User: The target is a TerB family tellurite resistance protein from Spirosoma: MDANKVGSKPAPLTAAPADLYLGLGNVVYALAKVDGGIDPEETRLARQLLGEQPYGELALHTFFLLENCAVPVEEAYDFALRRFTTHRKFLTVPMKKRFVNILLQIAEAHNNTSARELELIQRFRHDLGRL

The starting nanobody, numbered sequentially, is: DVQLVESGGGLVQPGGSLRLSCAASGRSVSDSVNGWFRQAPGKEREFVVAILPGDLTRDAVSLEGRFTISRDNAKNTVYLQINSLRPEDTAVYYCASRDATKLPKFSRAENYAYWGQGTLVTVSS

This is the structural model for those sequences.
Amino acid sequence: MDANKVGSKPAPLTAAPADLYLGLGNVVYALAKVDGGIDPEETRLARQLLGEQPYGELALHTFFLLENCAVPVEEAYDFALRRFTTHRKFLTVPMKKRFVNILLQIAEAHNNTSARELELIQRFRHDLGRL
Amino acid sequence: DVQLVESGGGLVQPGGSLRLSCAASGRSVSDSVNGWFRQAPGKEREFVVAILPGDLTRDAVSLEGRFTISRDNAKNTVYLQINSLRPEDTAVYYCASRDATKLPKFSRAENYAYWGQGTLVTVSS
Repeated sequence: MDANKVGSKPAPLTAAPADLYLGLGNVVYALAKVDGGIDPEETRLARQLLGEQPYGELALHTFFLLENCAVPVEEAYDFALRRFTTHRKFLTVPMKKRFVNILLQIAEAHNNTSARELELIQRFRHDLGRL
Repeated sequence: DVQLVESGGGLVQPGGSLRLSCAASGRSVSDSVNGWFRQAPGKEREFVVAILPGDLTRDAVSLEGRFTISRDNAKNTVYLQINSLRPEDTAVYYCASRDATKLPKFSRAENYAYWGQGTLVTVSS
């Protein structure tokens, strides 16, 4: 299976699997949806922040597919955790911190971060820390 | 009356590290959003990092993870660890505090109610 066309040689062991970024797209969607609907500012910021990541197009595609299918928040969240668990040896501490920071930046898209959004982000940090 | 007092600033060499402290009184750091901002000569005050209740942290992406916030609830003190110091990090560093009951944008200085007087960090070239 060709994981990506960028490298003709195997990526270094430090290269993160695309599945981690599929997981990131899922948890970003879960955050954006947790208050019932996704506002345009959260979508714009999610596009920016996910697009800057390795495999950003995959993460973005996944985010919009989840929105288009109205996937429940808990299903997207659980899927993300399964991706992170499966690939835990590639999920470094700096990467965990960066993923949490991305969620916080998206939550800041509104004037106020909601209690539900903050609770989800704290849950995410806790769940990642157990990996 | 809330009071924030920064300390730990000084002159450092490029590549060095420095730890700033912000001693708080009149408000618990554990129940607050606590942040660090900086202002270089001729520039606007800019967001560095914040810590929320539950020890969730939000840092400015442009600073490349070189700035780490932490707190000691027993001492009611917030810290800023600055690593791999560069000449462009020269600035007055301010600690700031706000309540956590509403969480508007953490990176906006106008959302913080209490400010210290600042501590100067100078990175020599």

Where do they meet?

Advisor: On a target surface of two helices and the loop between them, spanning V100 to R125. The binder's CDR2 lies against the helices, while CDR3 reaches target E108 and the loop. All structures and outcomes here are model predictions, so experiments might disagree.

User: What does the binder swap P53I do?

Advisor: It is predicted to bind worse. This CDR2 proline's backbone hydrogen-bonds to target Q122, and with isoleucine no reliable pose emerges. Proline may help shape the loop.

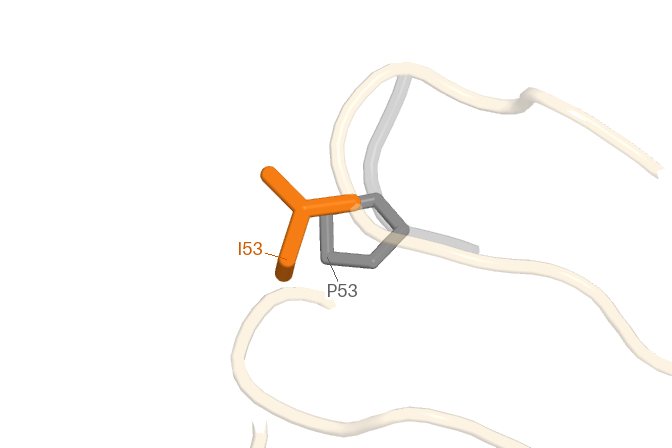
P53I, with no target residue near enough to draw; close-ups show old side chains in gray, new ones in orange and target residues in blue. Dashes in these pictures mark polar contacts in a single prediction; the description keeps to bonds found in a majority of the models.

User: And P53H+F106S?

Advisor: The pair is inferior by the score. It replaces that proline and a CDR3 ring resting on target E108, but the resulting pose is too uncertain to blame either swap.

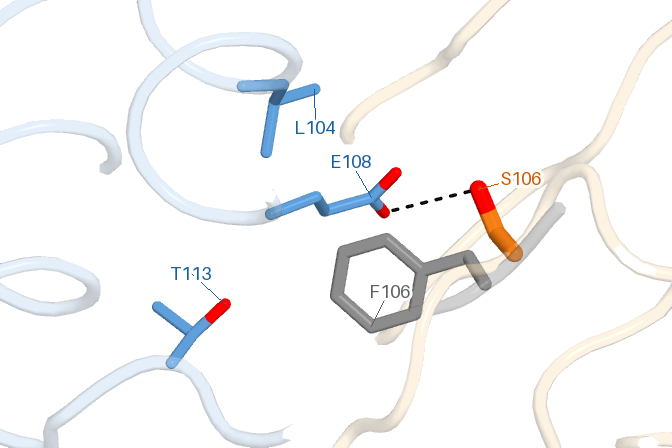
F106S beside target L104, E108 and T113.

User: How about T57N?

Advisor: This is predicted to be damaging, with no dependable pose. T57 in CDR2 only grazes target N101 and L104, so its contacts don't explain the loss.

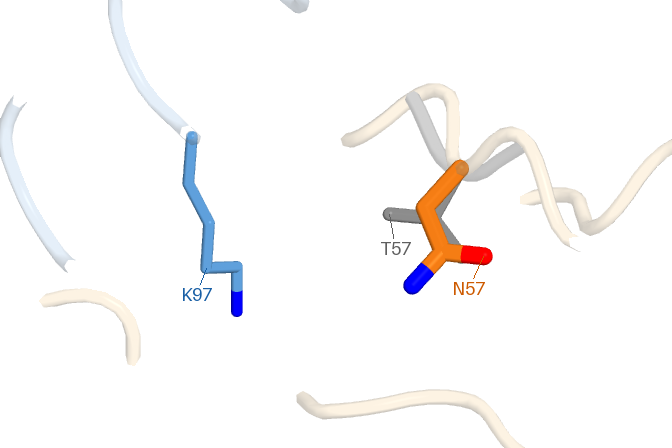
T57N near target K97.

User: What about T57I+P104L+K105A?

Advisor: It is predicted to bind far better and becomes the best design so far. I57 remains peripheral, and the new leucine only brushes the target loop where proline rested on N111. A105 keeps lysine's contact with target E108, adding packing and a backbone-to-backbone hydrogen bond with target N111. Binder F106 gains target T113 and L118. CDR3 may sit more snugly, though no swap can take sole credit.

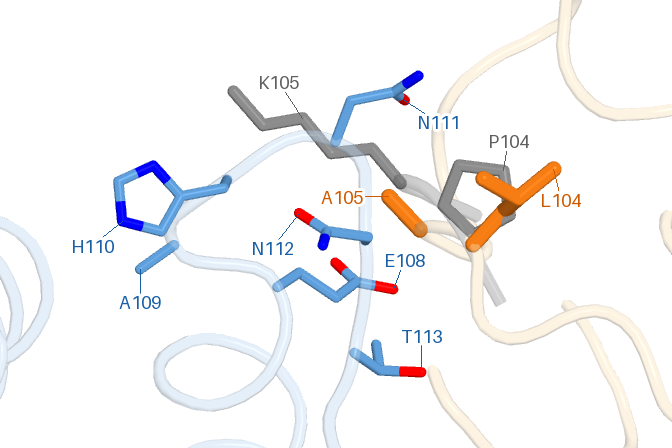
K105A and P104L along target E108 to T113.

User: From there, L103Y+L104Y?

Advisor: Predicted binding is much worse, and no credible pose remains. Binder L103 pairs its backbone with target T113, while binder L104 skims the same loop. Two adjacent rings might crowd it.

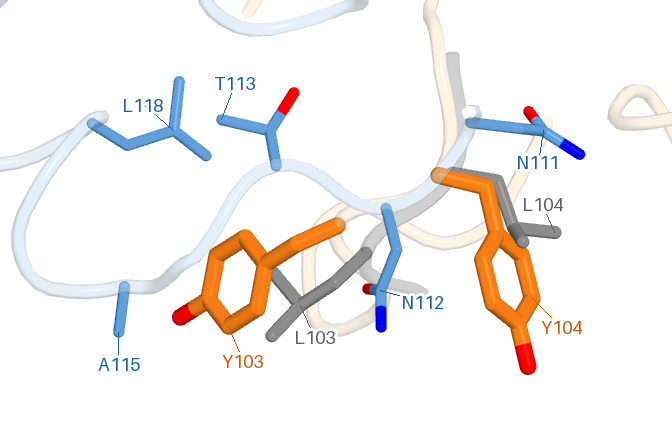
L103Y and L104Y near target N111, T113 and L118.

User: And G54F+L103Y?

Advisor: This is far inferior by the score, without a trustworthy pose. G54's backbone hydrogen-bonds to target R125, and a bulky replacement could strain CDR2, but the swaps aren't separated.

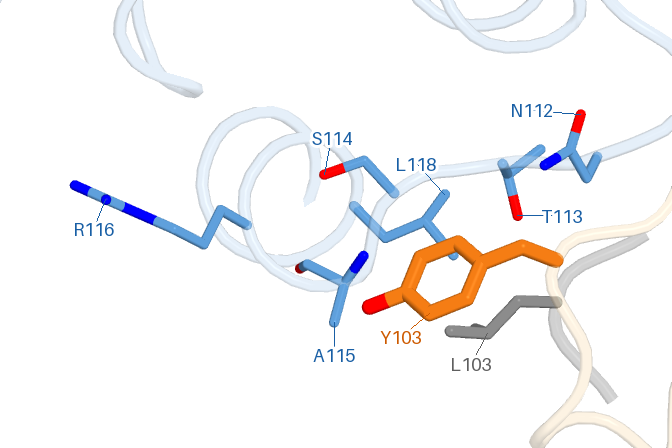
L103Y laid onto the earlier design's pose, near target T113, A115 and L118.

User: What happens with L103Y+F106S?

Advisor: The pair is predicted to be advantageous and becomes the best design so far. Y103 retains the backbone pairing with target T113, adds another hydrogen bond there, and lies against target T113, A115 and L118. S106 gives up phenylalanine's packing but adds a side-chain hydrogen bond to target E108. Tyrosine plausibly takes over covering L118 while serine suits the acid. Both swaps appeared in losing trials, so context matters.

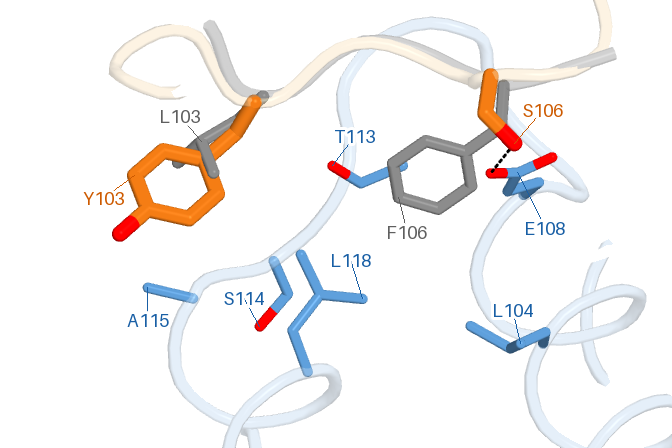
L103Y and F106S with target E108, T113, A115 and L118.

User: How does R58N+D59Q+Y103Q fare?

Advisor: It is predicted to be tolerated, scoring about the same, so nothing is adopted. N58 trades arginine's salt bridge with target E108 for hydrogen bonds to target Q105 and E108. Q59 bonds through its backbone to target N101 and now Q105. Q103 loses target L118 but keeps the T113 bonds and adds one to A115's backbone. New polar contacts may offset the losses.

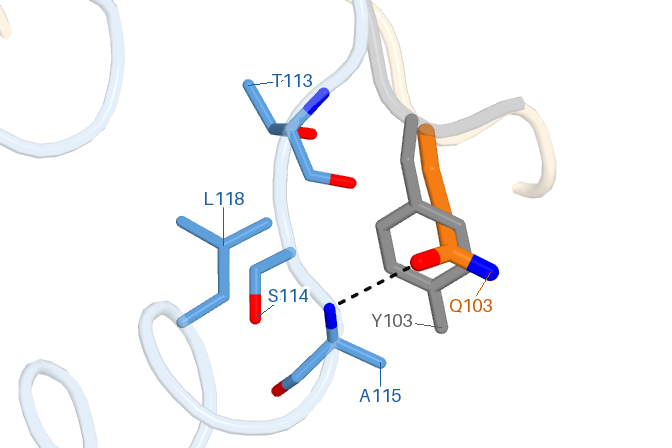
Y103Q beside target T113, A115 and L118.

User: And L56I+A105N+S106E?

Advisor: These are predicted to be very damaging, leaving no reliable pose. L56 nestles among target L104, I121, Q122 and R125, A105 fits against the target loop, and S106 bonds to target E108. Altered shape or repulsion between glutamates could each be responsible.

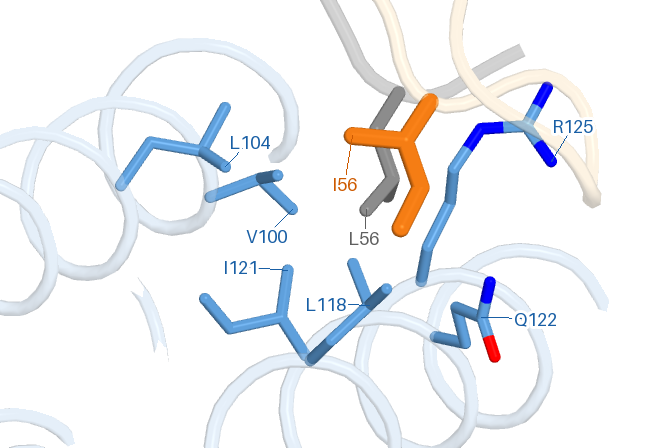
L56I among target L104, I121, Q122 and R125.

User: What does A100G do?

Advisor: It is predicted to bind better, making it the best design so far. Neither residue at this CDR3 position touches the target consistently, so contacts offer no explanation. Glycine may let the loop settle more easily.

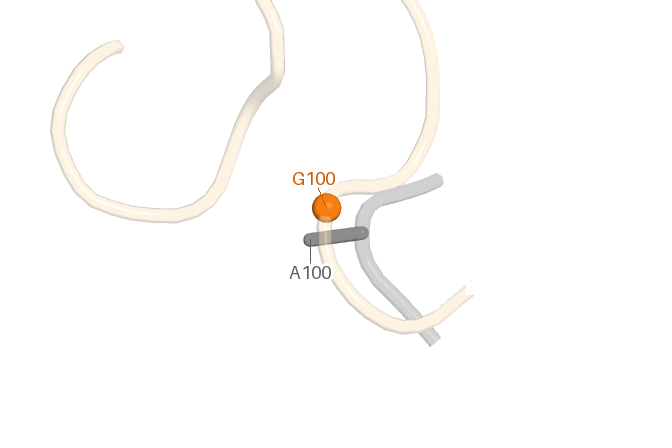
A100G, with no target residue close enough to draw.

User: How about D55E+L56V+Y103S?

Advisor: The combination is far inferior by the score. E55 preserves the backbone bond to target R125, but the shorter V56 no longer reaches target I121. S103 keeps the target T113 bonds while shedding all of tyrosine's packing. Reduced hydrophobic burial at both positions is a likely cause.

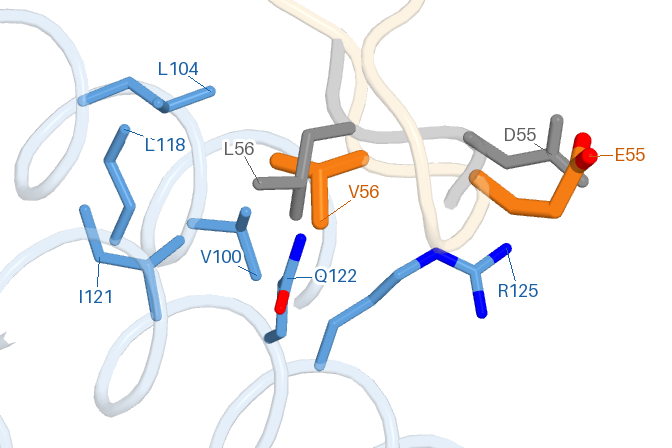
L56V and D55E near target L104, I121 and R125.

User: And L52A+L56I+D59Y?

Advisor: It is predicted to bind far worse, and its placement is uncertain. L52 has no lasting target contact, D59's backbone bonds to target N101, and L56 fills the patch between the helices. Isoleucine's earlier branching may fit poorly there, but it isn't tested alone.

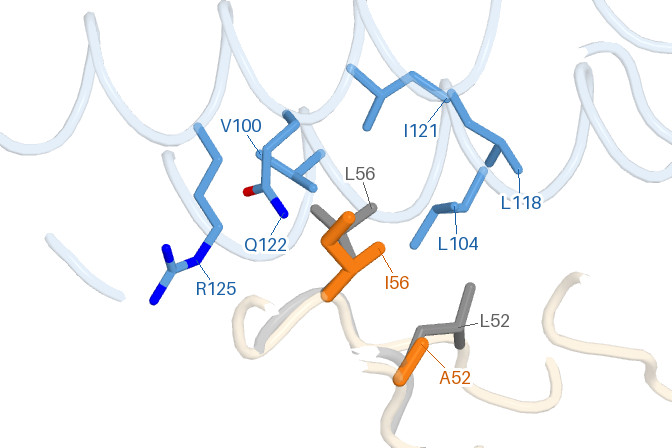
L56I and L52A laid onto the earlier design's pose, near target L104, I121 and R125.

User: What about R108S in the binder's CDR3?

Advisor: That is predicted to be damaging. Arginine rests against target N111, whereas serine hydrogen-bonds to it. Binder Y103 and L104 each lose a backbone hydrogen bond to target T113, suggesting that arginine helps position the loop.

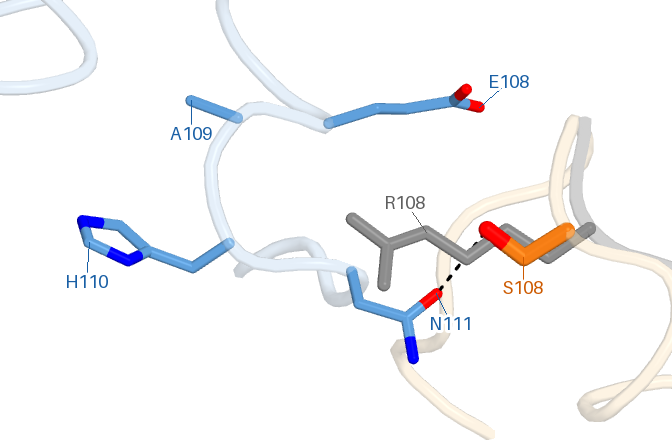
R108S near target E108 and N111.

User: And S106D?

Advisor: Predicted binding is far worse, with no convincing pose. Serine hydrogen-bonds to target E108, and aspartate would put a negative charge beside that acid. Repulsion would also fit the earlier loss involving S106E.

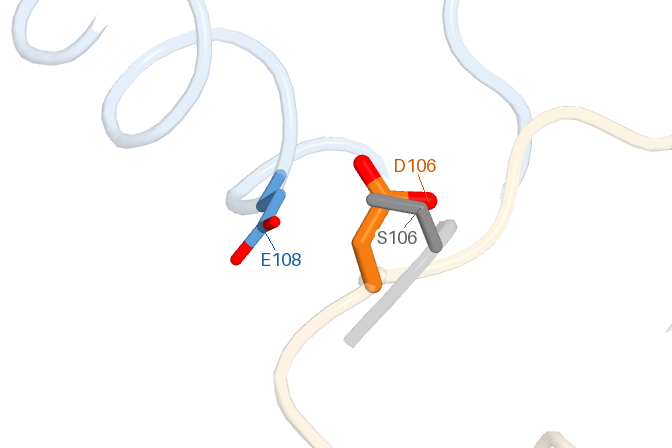
S106D beside target E108.

User: What does L56Y do?

Advisor: It is predicted to be highly damaging. Tyrosine leaves target L104, I121 and Q122 for K97 and V100, keeping only R125. The binder shifts, losing G54's bonds to target Q122 and R125 and Y103's backbone pairing with target T113. The ring seems too large for leucine's spot.

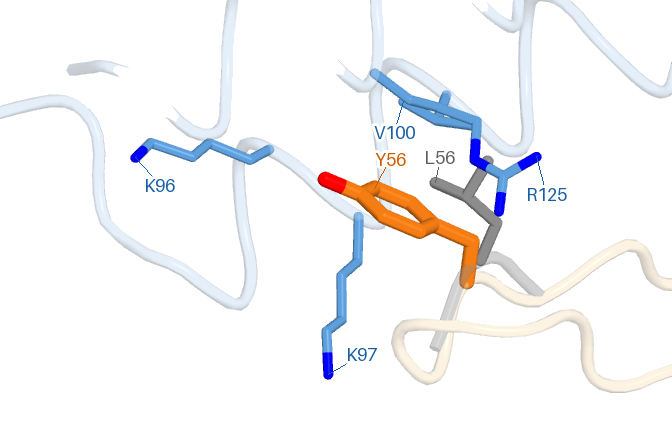
L56Y, with the old binder laid onto the new pose, near target K97, V100 and R125.

User: How about P53H+S107I?

Advisor: The score is about level, so the best design so far stands. Proline by now only grazes target Q122, while histidine leans on target L118, as does binder L52. I107 forfeits serine's hydrogen bonds to target E108, and binder G54 and D59 each lose a backbone bond. Added packing may compensate.

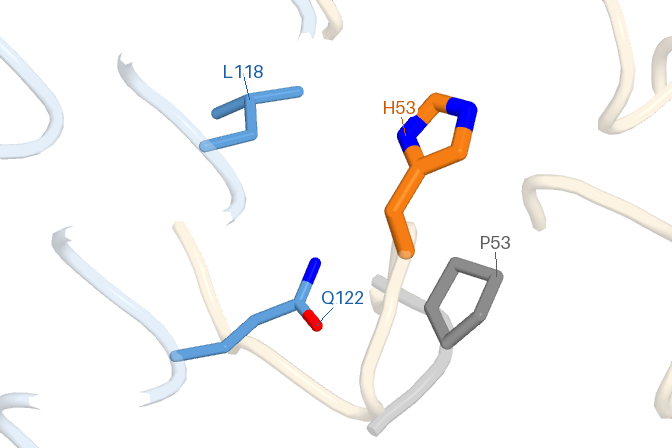
P53H near target L118 and Q122.

User: And P53H alone?

Advisor: It is predicted to be tolerated, with no real gain, and isn't kept. Histidine just brushes target L118 and Q122, and binder G54 loses its bond to Q122. Proline appears dispensable in this background.

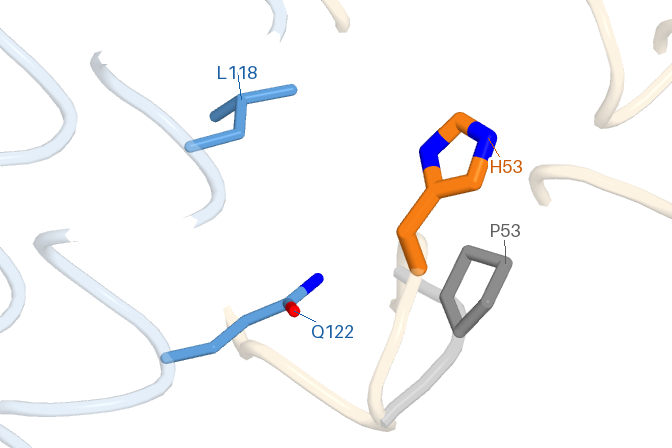
P53H alone, beside target L118 and Q122.

User: What about G54F+G100A+S107I?

Advisor: This is predicted to bind much worse. F54 keeps the backbone bond to target R125 but replaces the one to Q122 with packing. I107 loses the bonds to target E108, and A100, still away from the target, undoes an earlier gain. The blame can't be apportioned.

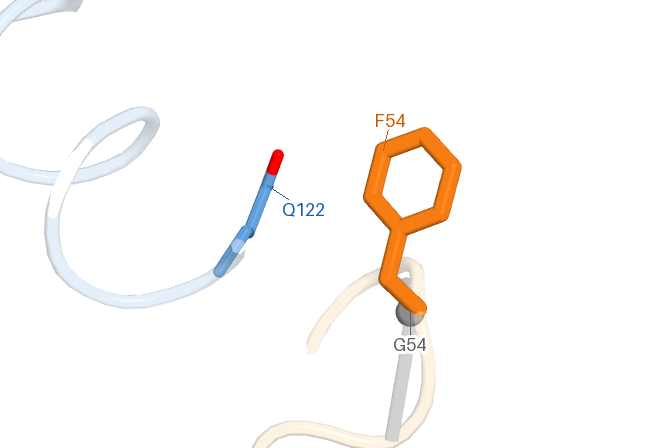
G54F against target Q122.

User: Which design is best overall?

Advisor: The one carrying T57I+A100G+L103Y+P104L+K105A+F106S, predicted to bind far better than the start, with a confidently modelled interface: DVQLVESGGGLVQPGGSLRLSCAASGRSVSDSVNGWFRQAPGKEREFVVAILPGDLIRDAVSLEGRFTISRDNAKNTVYLQINSLRPEDTAVYYCASRDGTKYLASSRAENYAYWGQGTLVTVSS

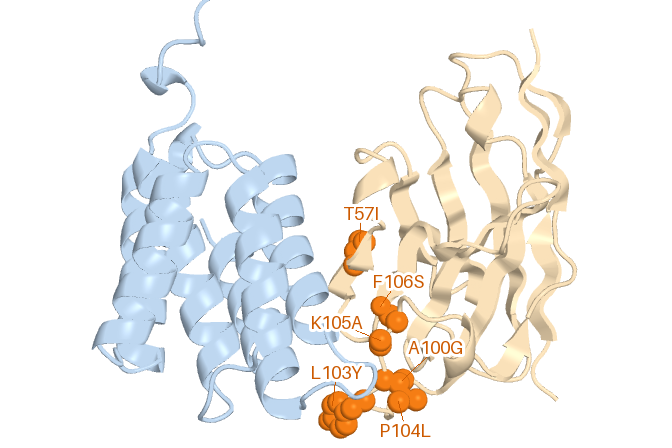
The final complex, with the target pale blue, the binder pale orange and side chains that differ from the start as orange spheres.

User: So what does this target want from a binder?

Advisor: In CDR2, the predictions favor leucine at 56, seated among target L104, I121, Q122 and R125, with glycine at 54 bonding through its backbone to the last two. Binder R58 pairs with target E108, though asparagine is tolerated alongside other swaps.

In CDR3, they favor backbone pairing from binder 103 and 105 to target T113 and N111. The best design has tyrosine at 103 covering target A115 and L118, a small alanine at 105, and serines at 106 and 107 hydrogen-bonding to target E108. Arginine at binder 108 and glycine at 100 each beat the alternative tried.

The predictions argue against an acid at binder 106, tyrosine at 56 and serine at 108. On weaker evidence from combined swaps, they also disfavor valine or isoleucine at 56, phenylalanine at 54 and serine at 103.